Designing a minibinder for a DUF86 domain-containing protein from Enterobacterales

Target sequence: MSKTEVKVLVDNILSSARKCEIYMEGLEQIDFNCDVKTQDSVLMNLIVIGEQATKVMAYHPDFVEANKQIPWAQIRGLRNRVAHGYFDVDLGTIWNTVKDDLPSLITMLENPNYPQLDQEQPEPK

Starting binder sequence: MSLFEKVYDIAEYFYTNGDDEVLAEQIYDYLENYIKDPDGDEEGLEDLYKFAKKRLELYKKMRAQ

Modelled complex:
Amino acid sequence: MSKTEVKVLVDNILSSARKCEIYMEGLEQIDFNCDVKTQDSVLMNLIVIGEQATKVMAYHPDFVEANKQIPWAQIRGLRNRVAHGYFDVDLGTIWNTVKDDLPSLITMLENPNYPQLDQEQPEPK
Amino acid sequence: MSLFEKVYDIAEYFYTNGDDEVLAEQIYDYLENYIKDPDGDEEGLEDLYKFAKKRLELYKKMRAQ
Repeated sequence: MSKTEVKVLVDNILSSARKCEIYMEGLEQIDFNCDVKTQDSVLMNLIVIGEQATKVMAYHPDFVEANKQIPWAQIRGLRNRVAHGYFDVDLGTIWNTVKDDLPSLITMLENPNYPQLDQEQPEPK
Repeated sequence: MSLFEKVYDIAEYFYTNGDDEVLAEQIYDYLENYIKDPDGDEEGLEDLYKFAKKRLELYKKMRAQ
């Protein structure tokens, strides 16, 4: 009853990841480095992604096991890296995360492996 | 003052001063979901507070110049 359904968490990750791509659409890295409001929006959505991934890892370990190709611990760490301070944040790392890592994350989460509990159907002997 | 109230006040500051209304709205949405979510992540709220506080200080410095 109190656990958020994994599909909701996945949808939240997808929504925030897609927002990051939209906010950075058409930008060069130098544009991003000089655009404080775009930085704010991207960073906030990375915090949300990390939080939602933390909930997936805490409450849906079977989903994590079925989707080991997704770097769950690294995604969870996004929240911590952003929260440690704007001046300590490597904007180049944030840029690379959105440009290099989020597209594959989005693809994987659009069609993830939802664990089926072993159905009572017998396996071939 | 609770951590929730501290974060809310920062979002109000962003919104009222017109510094970053989009960030303020995202924080409001986060806080709304936080109070509705029985699985609320207090560590996540603390991390949001640290982030929001530092972004507020950035905008204050920009205005002082």

All structures and binding outcomes here are predictions from modeled complexes, and none has been measured.

Design 1. The starting binder is the first parent sequence. Q26K replaces Gln26 in its second helix, which hydrogen-bonds to the target's Ser41 and Asn45 and rests against Met44. Is it correct to say that this design outperforms the parent sequence? Prediction: No, it binds far less well. The model cannot place the binder with confidence. A likely reason is that lysine brings a positive charge to an uncharged patch, where it is costly to shield from water.

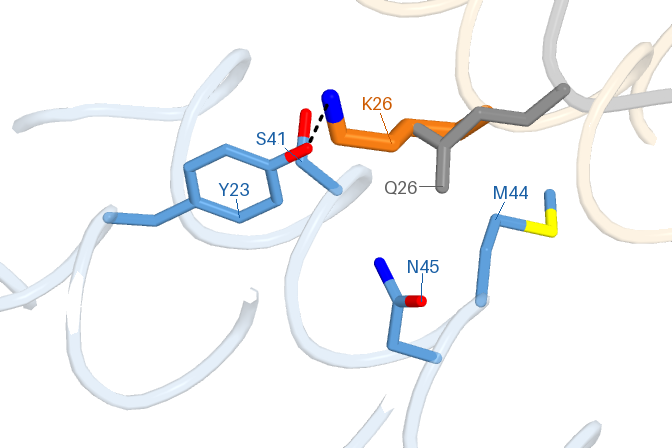
Q26K beside target Tyr23, Ser41, Met44 and Asn45, with the old side chain gray, the new one orange and the target's residues blue. The close-ups each come from a single predicted structure, whose polar contacts are dashed; only those that persist from model to model count as bonds in the text.

Design 2. F51I replaces Phe51 in the binder's third helix, which nestles among the target's Leu43, Met44, Ile47 and Val82. True or false: this design binds less tightly than the parent sequence? Prediction: True, by a wide margin. No dependable binding arrangement emerges. Isoleucine is also hydrophobic, but it is shorter and branches near the backbone, so it probably cannot fill the space that the flat ring occupies.

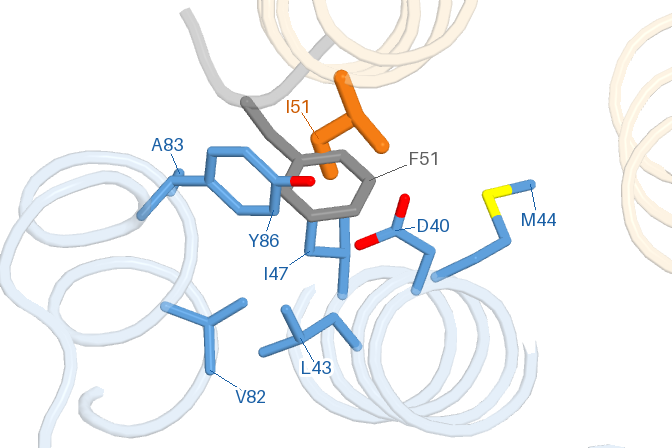
F51I with nearby target residues, including Leu43, Met44, Ile47 and Val82.

Design 3. R55T replaces Arg55 in the binder's third helix, which forms a salt bridge with the target's Asp40. What consequence does this have for target engagement? Prediction: Probably much weaker engagement. The binder's position becomes uncertain. Threonine has neither the reach nor the charge to make that salt bridge, and it is less suited to a helix, so both interface and fold may suffer.

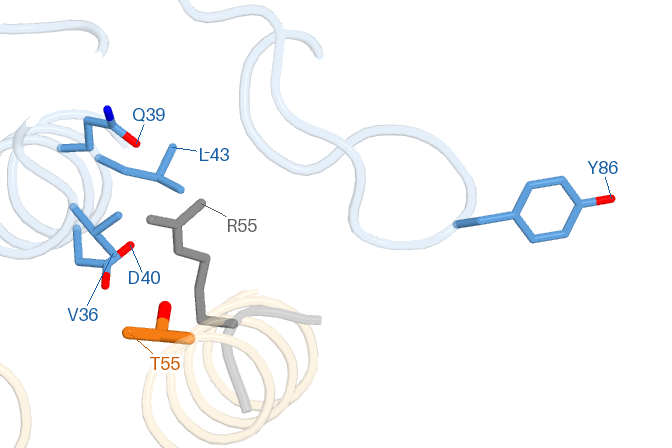
R55T with target Val36, Gln39, Asp40, Leu43 and Tyr86.

Design 4. Q26M replaces the binder's Gln26, the hydrogen-bond partner of target Ser41 and Asn45 and a neighbor of Met44. What is the expected affinity change? Prediction: An increase. Met26 gives up the hydrogen bonds and lies against Met44 and Asn45, while elsewhere the binder's Lys50 gains contact with target Ala83. The hydrogen bonds thus appear dispensable. Taken with Q26K, this suggests that the site welcomes a flexible nonpolar side chain but resists a positive charge. Q26M is carried forward into the parent sequence.

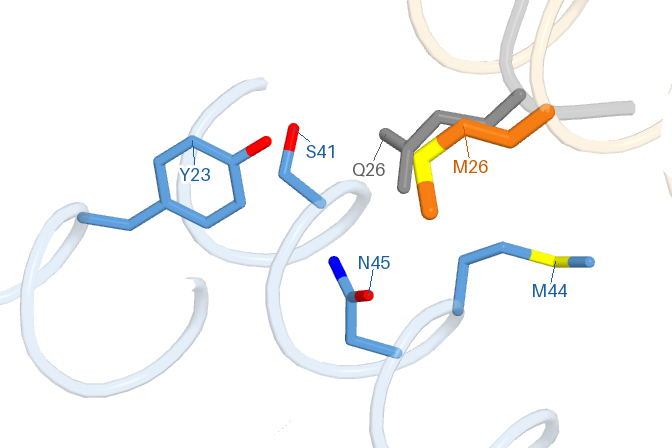
Q26M with target Tyr23, Ser41, Met44 and Asn45.

Design 5. M62P replaces Met62, near the end of the binder's third helix, where it leans on the target's Val36. Does this design outperform the parent sequence in binding? Prediction: No, it falls far behind. The modeling yields no trustworthy complex. Proline lacks the backbone NH that a helix uses for hydrogen bonding, so it may distort the final turn as well as remove a long nonpolar side chain from Val36.

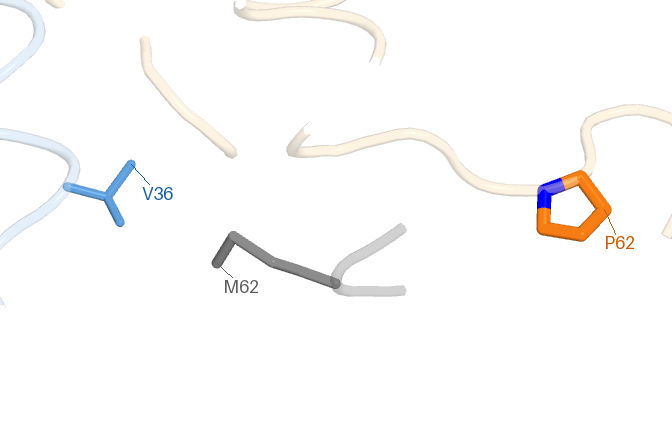
M62P laid onto the earlier design's pose, with target Val36.

Design 6. D47L replaces Asp47 in the binder's third helix, which sits against the target's Arg79 and Ala83 and forms a salt bridge with the arginine. True or false: this design binds less tightly than the parent sequence? Prediction: True, it binds much less tightly. The binder finds no convincing position on the target. Leucine could offer nonpolar contact to Ala83, but that apparently does not repay the loss of the charge pairing with Arg79.

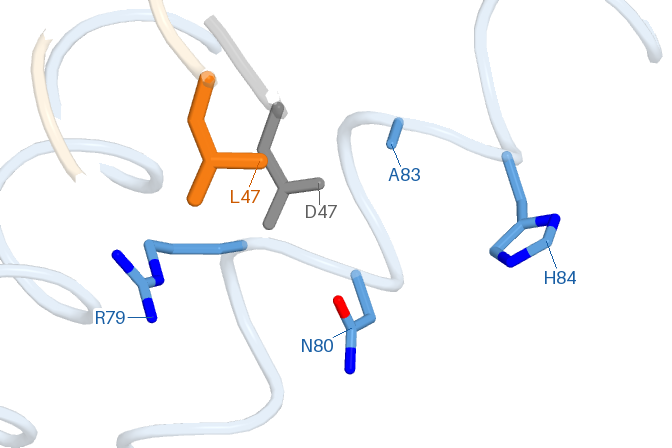
D47L with target Arg79, Asn80, Ala83 and His84.

Design 7. D47W replaces the same binder aspartate, which touches target Ala83 and pairs with Arg79. How does a tryptophan here affect target engagement? Prediction: Probably far weaker engagement. The modeled complex is again unreliable. An aromatic ring can stack against arginine, but here it seems a poor substitute for a negative charge. Its bulk may add to the difficulty.

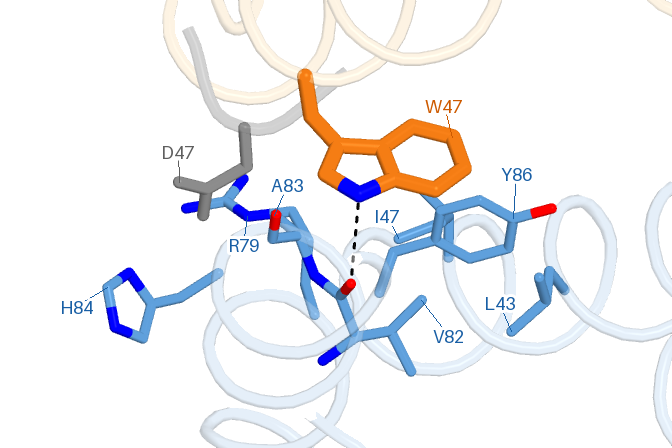
D47W with surrounding target residues, including Arg79, Val82, Ala83 and His84.

Design 8. D47Q puts a neutral amide in place of the binder's Asp47, the salt-bridge partner of target Arg79. What change in affinity is expected? Prediction: A large decrease. How the binder would sit remains unresolved. Glutamine is polar and can form hydrogen bonds, yet it fares poorly, as leucine and tryptophan do. All of them remove the negative charge and enlarge the side chain, so charge is the likeliest requirement, though size may also count.

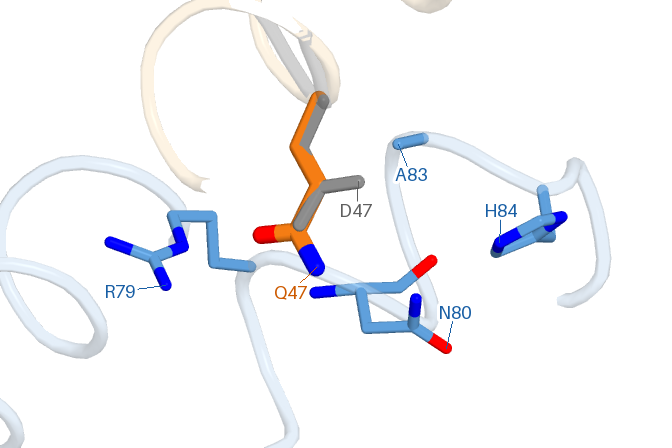
D47Q laid onto the earlier design's pose, with target Arg79, Asn80, Ala83 and His84.

Design 9. D37T replaces Asp37, in the loop between the binder's second and third helices, which forms a salt bridge with the target's Lys55. Is it correct to say that this design binds better than the parent sequence? Prediction: No, it binds far worse. The model gives no credible placement. Threonine cannot pair its charge with lysine, being neutral, and it may also alter the shape of the loop.

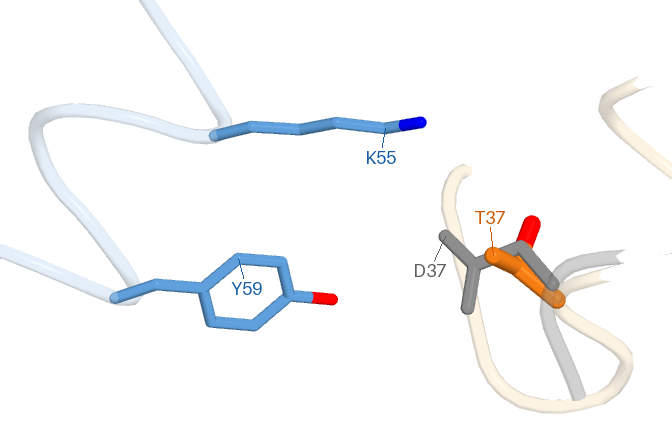
D37T laid onto the earlier design's pose, with target Lys55 and Tyr59.

Design 10. D39K reverses the charge of Asp39 in the same binder loop, a residue that only grazes the target's Ser2 and Tyr59. True or false: this design holds the target less tightly than the parent sequence does? Prediction: True, and the gap is large. No well-defined complex results. Such faint contacts do not explain the loss. The aspartate may support the loop, or lysine may be unwelcome near the target's own lysines.

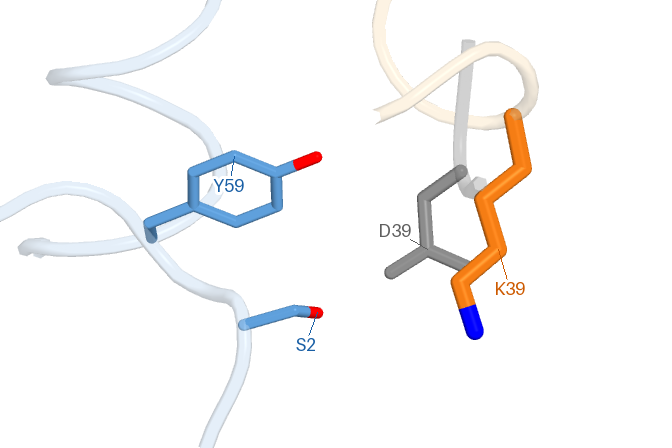
D39K laid onto the earlier design's pose, with target Ser2 and Tyr59.

Design 11. D20A replaces Asp20, in the loop before the binder's second helix, which presses against the target's Asp40 and puts like charges close together. What follows for target engagement? Prediction: Probably much weaker engagement. The binder's orientation is left in doubt. Removing the repulsion might seem helpful, but it appears to be outweighed. Asp20 may provide useful packing or stabilize the start of its helix, as aspartates often do.

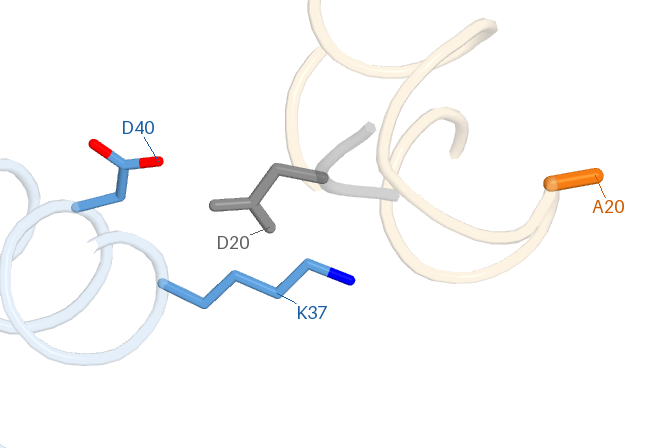
D20A laid onto the earlier design's pose, with target Lys37 and Asp40.

Design 12. D19G replaces the neighboring binder loop residue, Asp19, which in the parent sequence makes only glancing contact with the target's Lys37. What is the expected affinity change? Prediction: A steep decrease. The model does not settle on a bound arrangement. The slight contact lost is not enough to account for this. Glycine may loosen the loop, and it also removes a negative charge from the vicinity of Lys37.

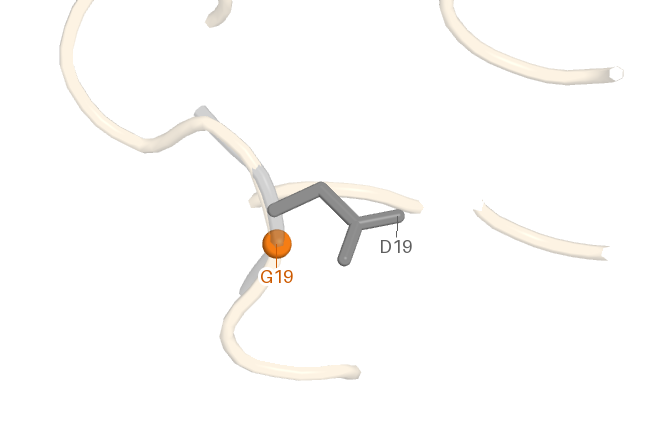
D19G, with no target residue close enough to be drawn.

Design 13. P38E replaces Pro38, in the loop joining the binder's second and third helices, which just brushes the target's Ser2. Does this design outperform the parent sequence in binding? Prediction: No, it underperforms by a wide margin. Glu38 makes no consistent contact with the target, so contacts say little about the cause. Proline restricts the backbone and may hold this loop in shape, whereas glutamate adds both flexibility and charge to an already acidic stretch.

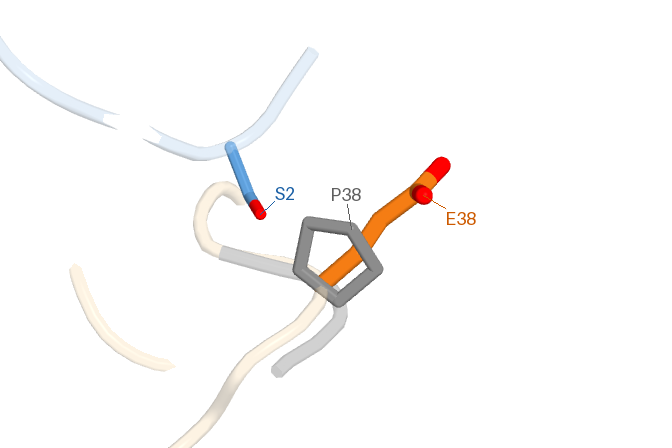
P38E with target Ser2.

Design 14. D37Q replaces the binder's loop residue Asp37, which forms the salt bridge to target Lys55. True or false: this design binds less tightly than the parent sequence? Prediction: True, far less tightly. Gln37 hydrogen-bonds to Lys55, and the binder's Lys54 picks up contact with target Phe87, but these evidently do not compensate. Together with D37T, the result suggests that a neutral polar group cannot stand in for this aspartate, whether in pairing with the lysine or in shaping the loop.

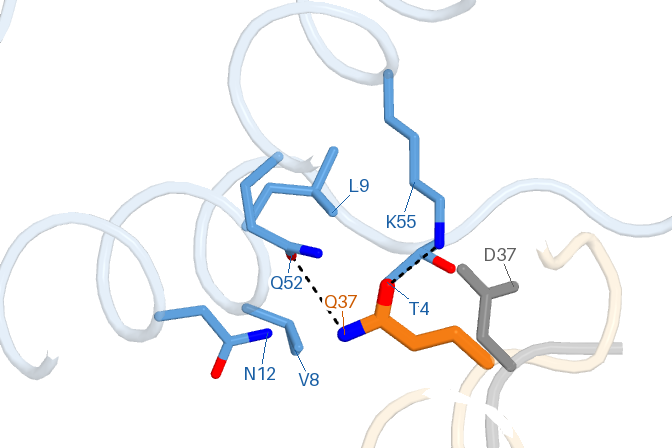
D37Q with the old binder laid onto the new pose, near target residues including Asn12, Gln52 and Lys55.

Design 15. Y59H replaces Tyr59 in the binder's third helix, which lies against the target's Val36 and hydrogen-bonds to Asp40. What is the consequence for target engagement? Prediction: Probably stronger engagement. His59 keeps both interactions, while the binder's Ile27 loses contact with target Met44. The contacts alone do not explain the gain. Perhaps the smaller ring fits more comfortably while still donating a hydrogen bond to the aspartate. Y59H joins Q26M in the parent sequence.

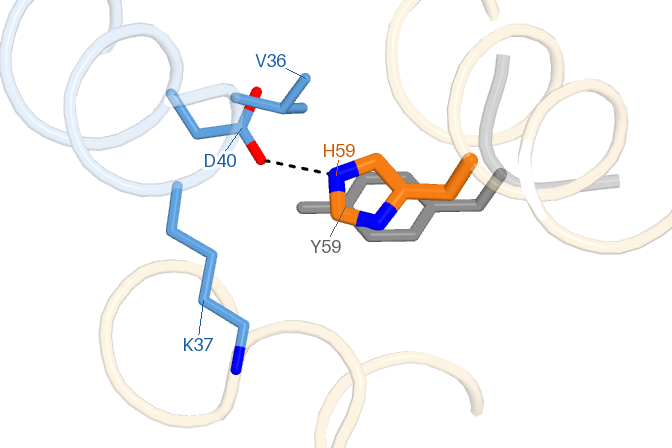
Y59H with target Val36, Lys37 and Asp40.

Design 16. Y30Q replaces Tyr30 in the binder's second helix, which rests on the target's Met44 and Glu51 and hydrogen-bonds to the glutamate. What affinity change is expected? Prediction: A large decrease. The binder can no longer be positioned reliably. Glutamine can donate a hydrogen bond, but it probably lacks the reach and broad surface that let tyrosine serve both target residues at once.

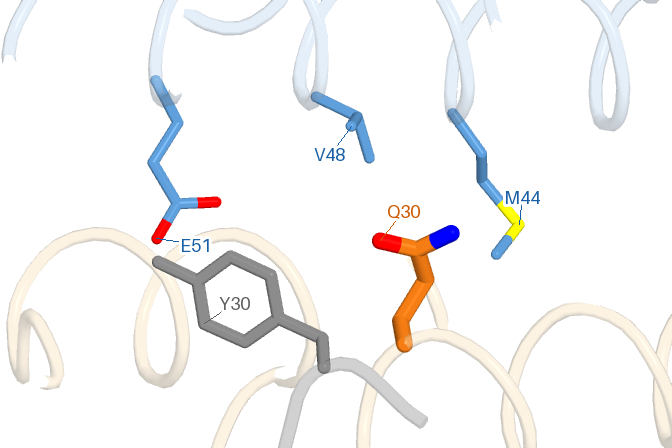
Y30Q with target Met44, Val48 and Glu51.

The best design overall is design 15, which carries Q26M and Y59H. It is predicted to bind far better than the starting binder, and its interface is modeled with confidence.

Final binder sequence: MSLFEKVYDIAEYFYTNGDDEVLAEMIYDYLENYIKDPDGDEEGLEDLYKFAKKRLELHKKMRAQ

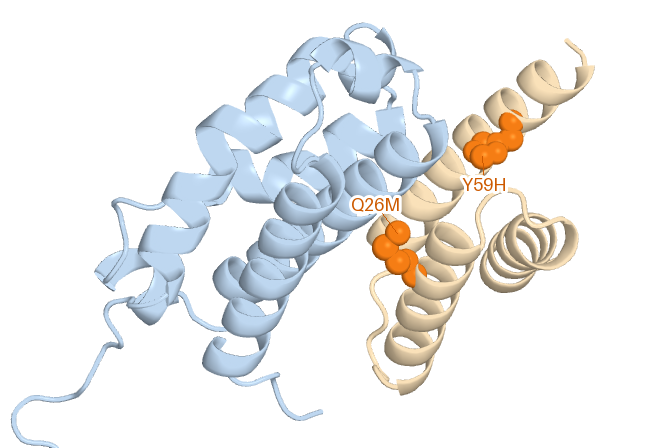
The whole final complex, with the target pale blue, the binder pale orange and the side chains that differ from the start shown as orange spheres.

For this target, the predictions favor nonpolar packing around Met44, supplied by the binder's Leu23, Met26, Tyr30, Leu48 and Phe51. They favor a flexible, uncharged side chain at position 26, a large ring at 51 to reach target Leu43, Ile47 and Val82 as well, and tyrosine at 30 to hydrogen-bond to target Glu51. The binder's Leu58, His59 and Met62 cover target Val36, with histidine preferred to tyrosine at 59.

Around this center, the predictions favor complementary charges: binder Asp47 facing target Arg79, and binder Arg55 facing target Asp40 and, in the final model, Asp88. They also favor keeping the binder's loop residues Asp19, Asp20, Asp37, Pro38 and Asp39, although some make little contact and the salt bridge from Asp37 is not evident in the final model. The changes they argue against are a positive charge at binder position 26, smaller nonaromatic side chains at 30 or 51, neutral replacements at 37, 47 or 55, and proline at 62.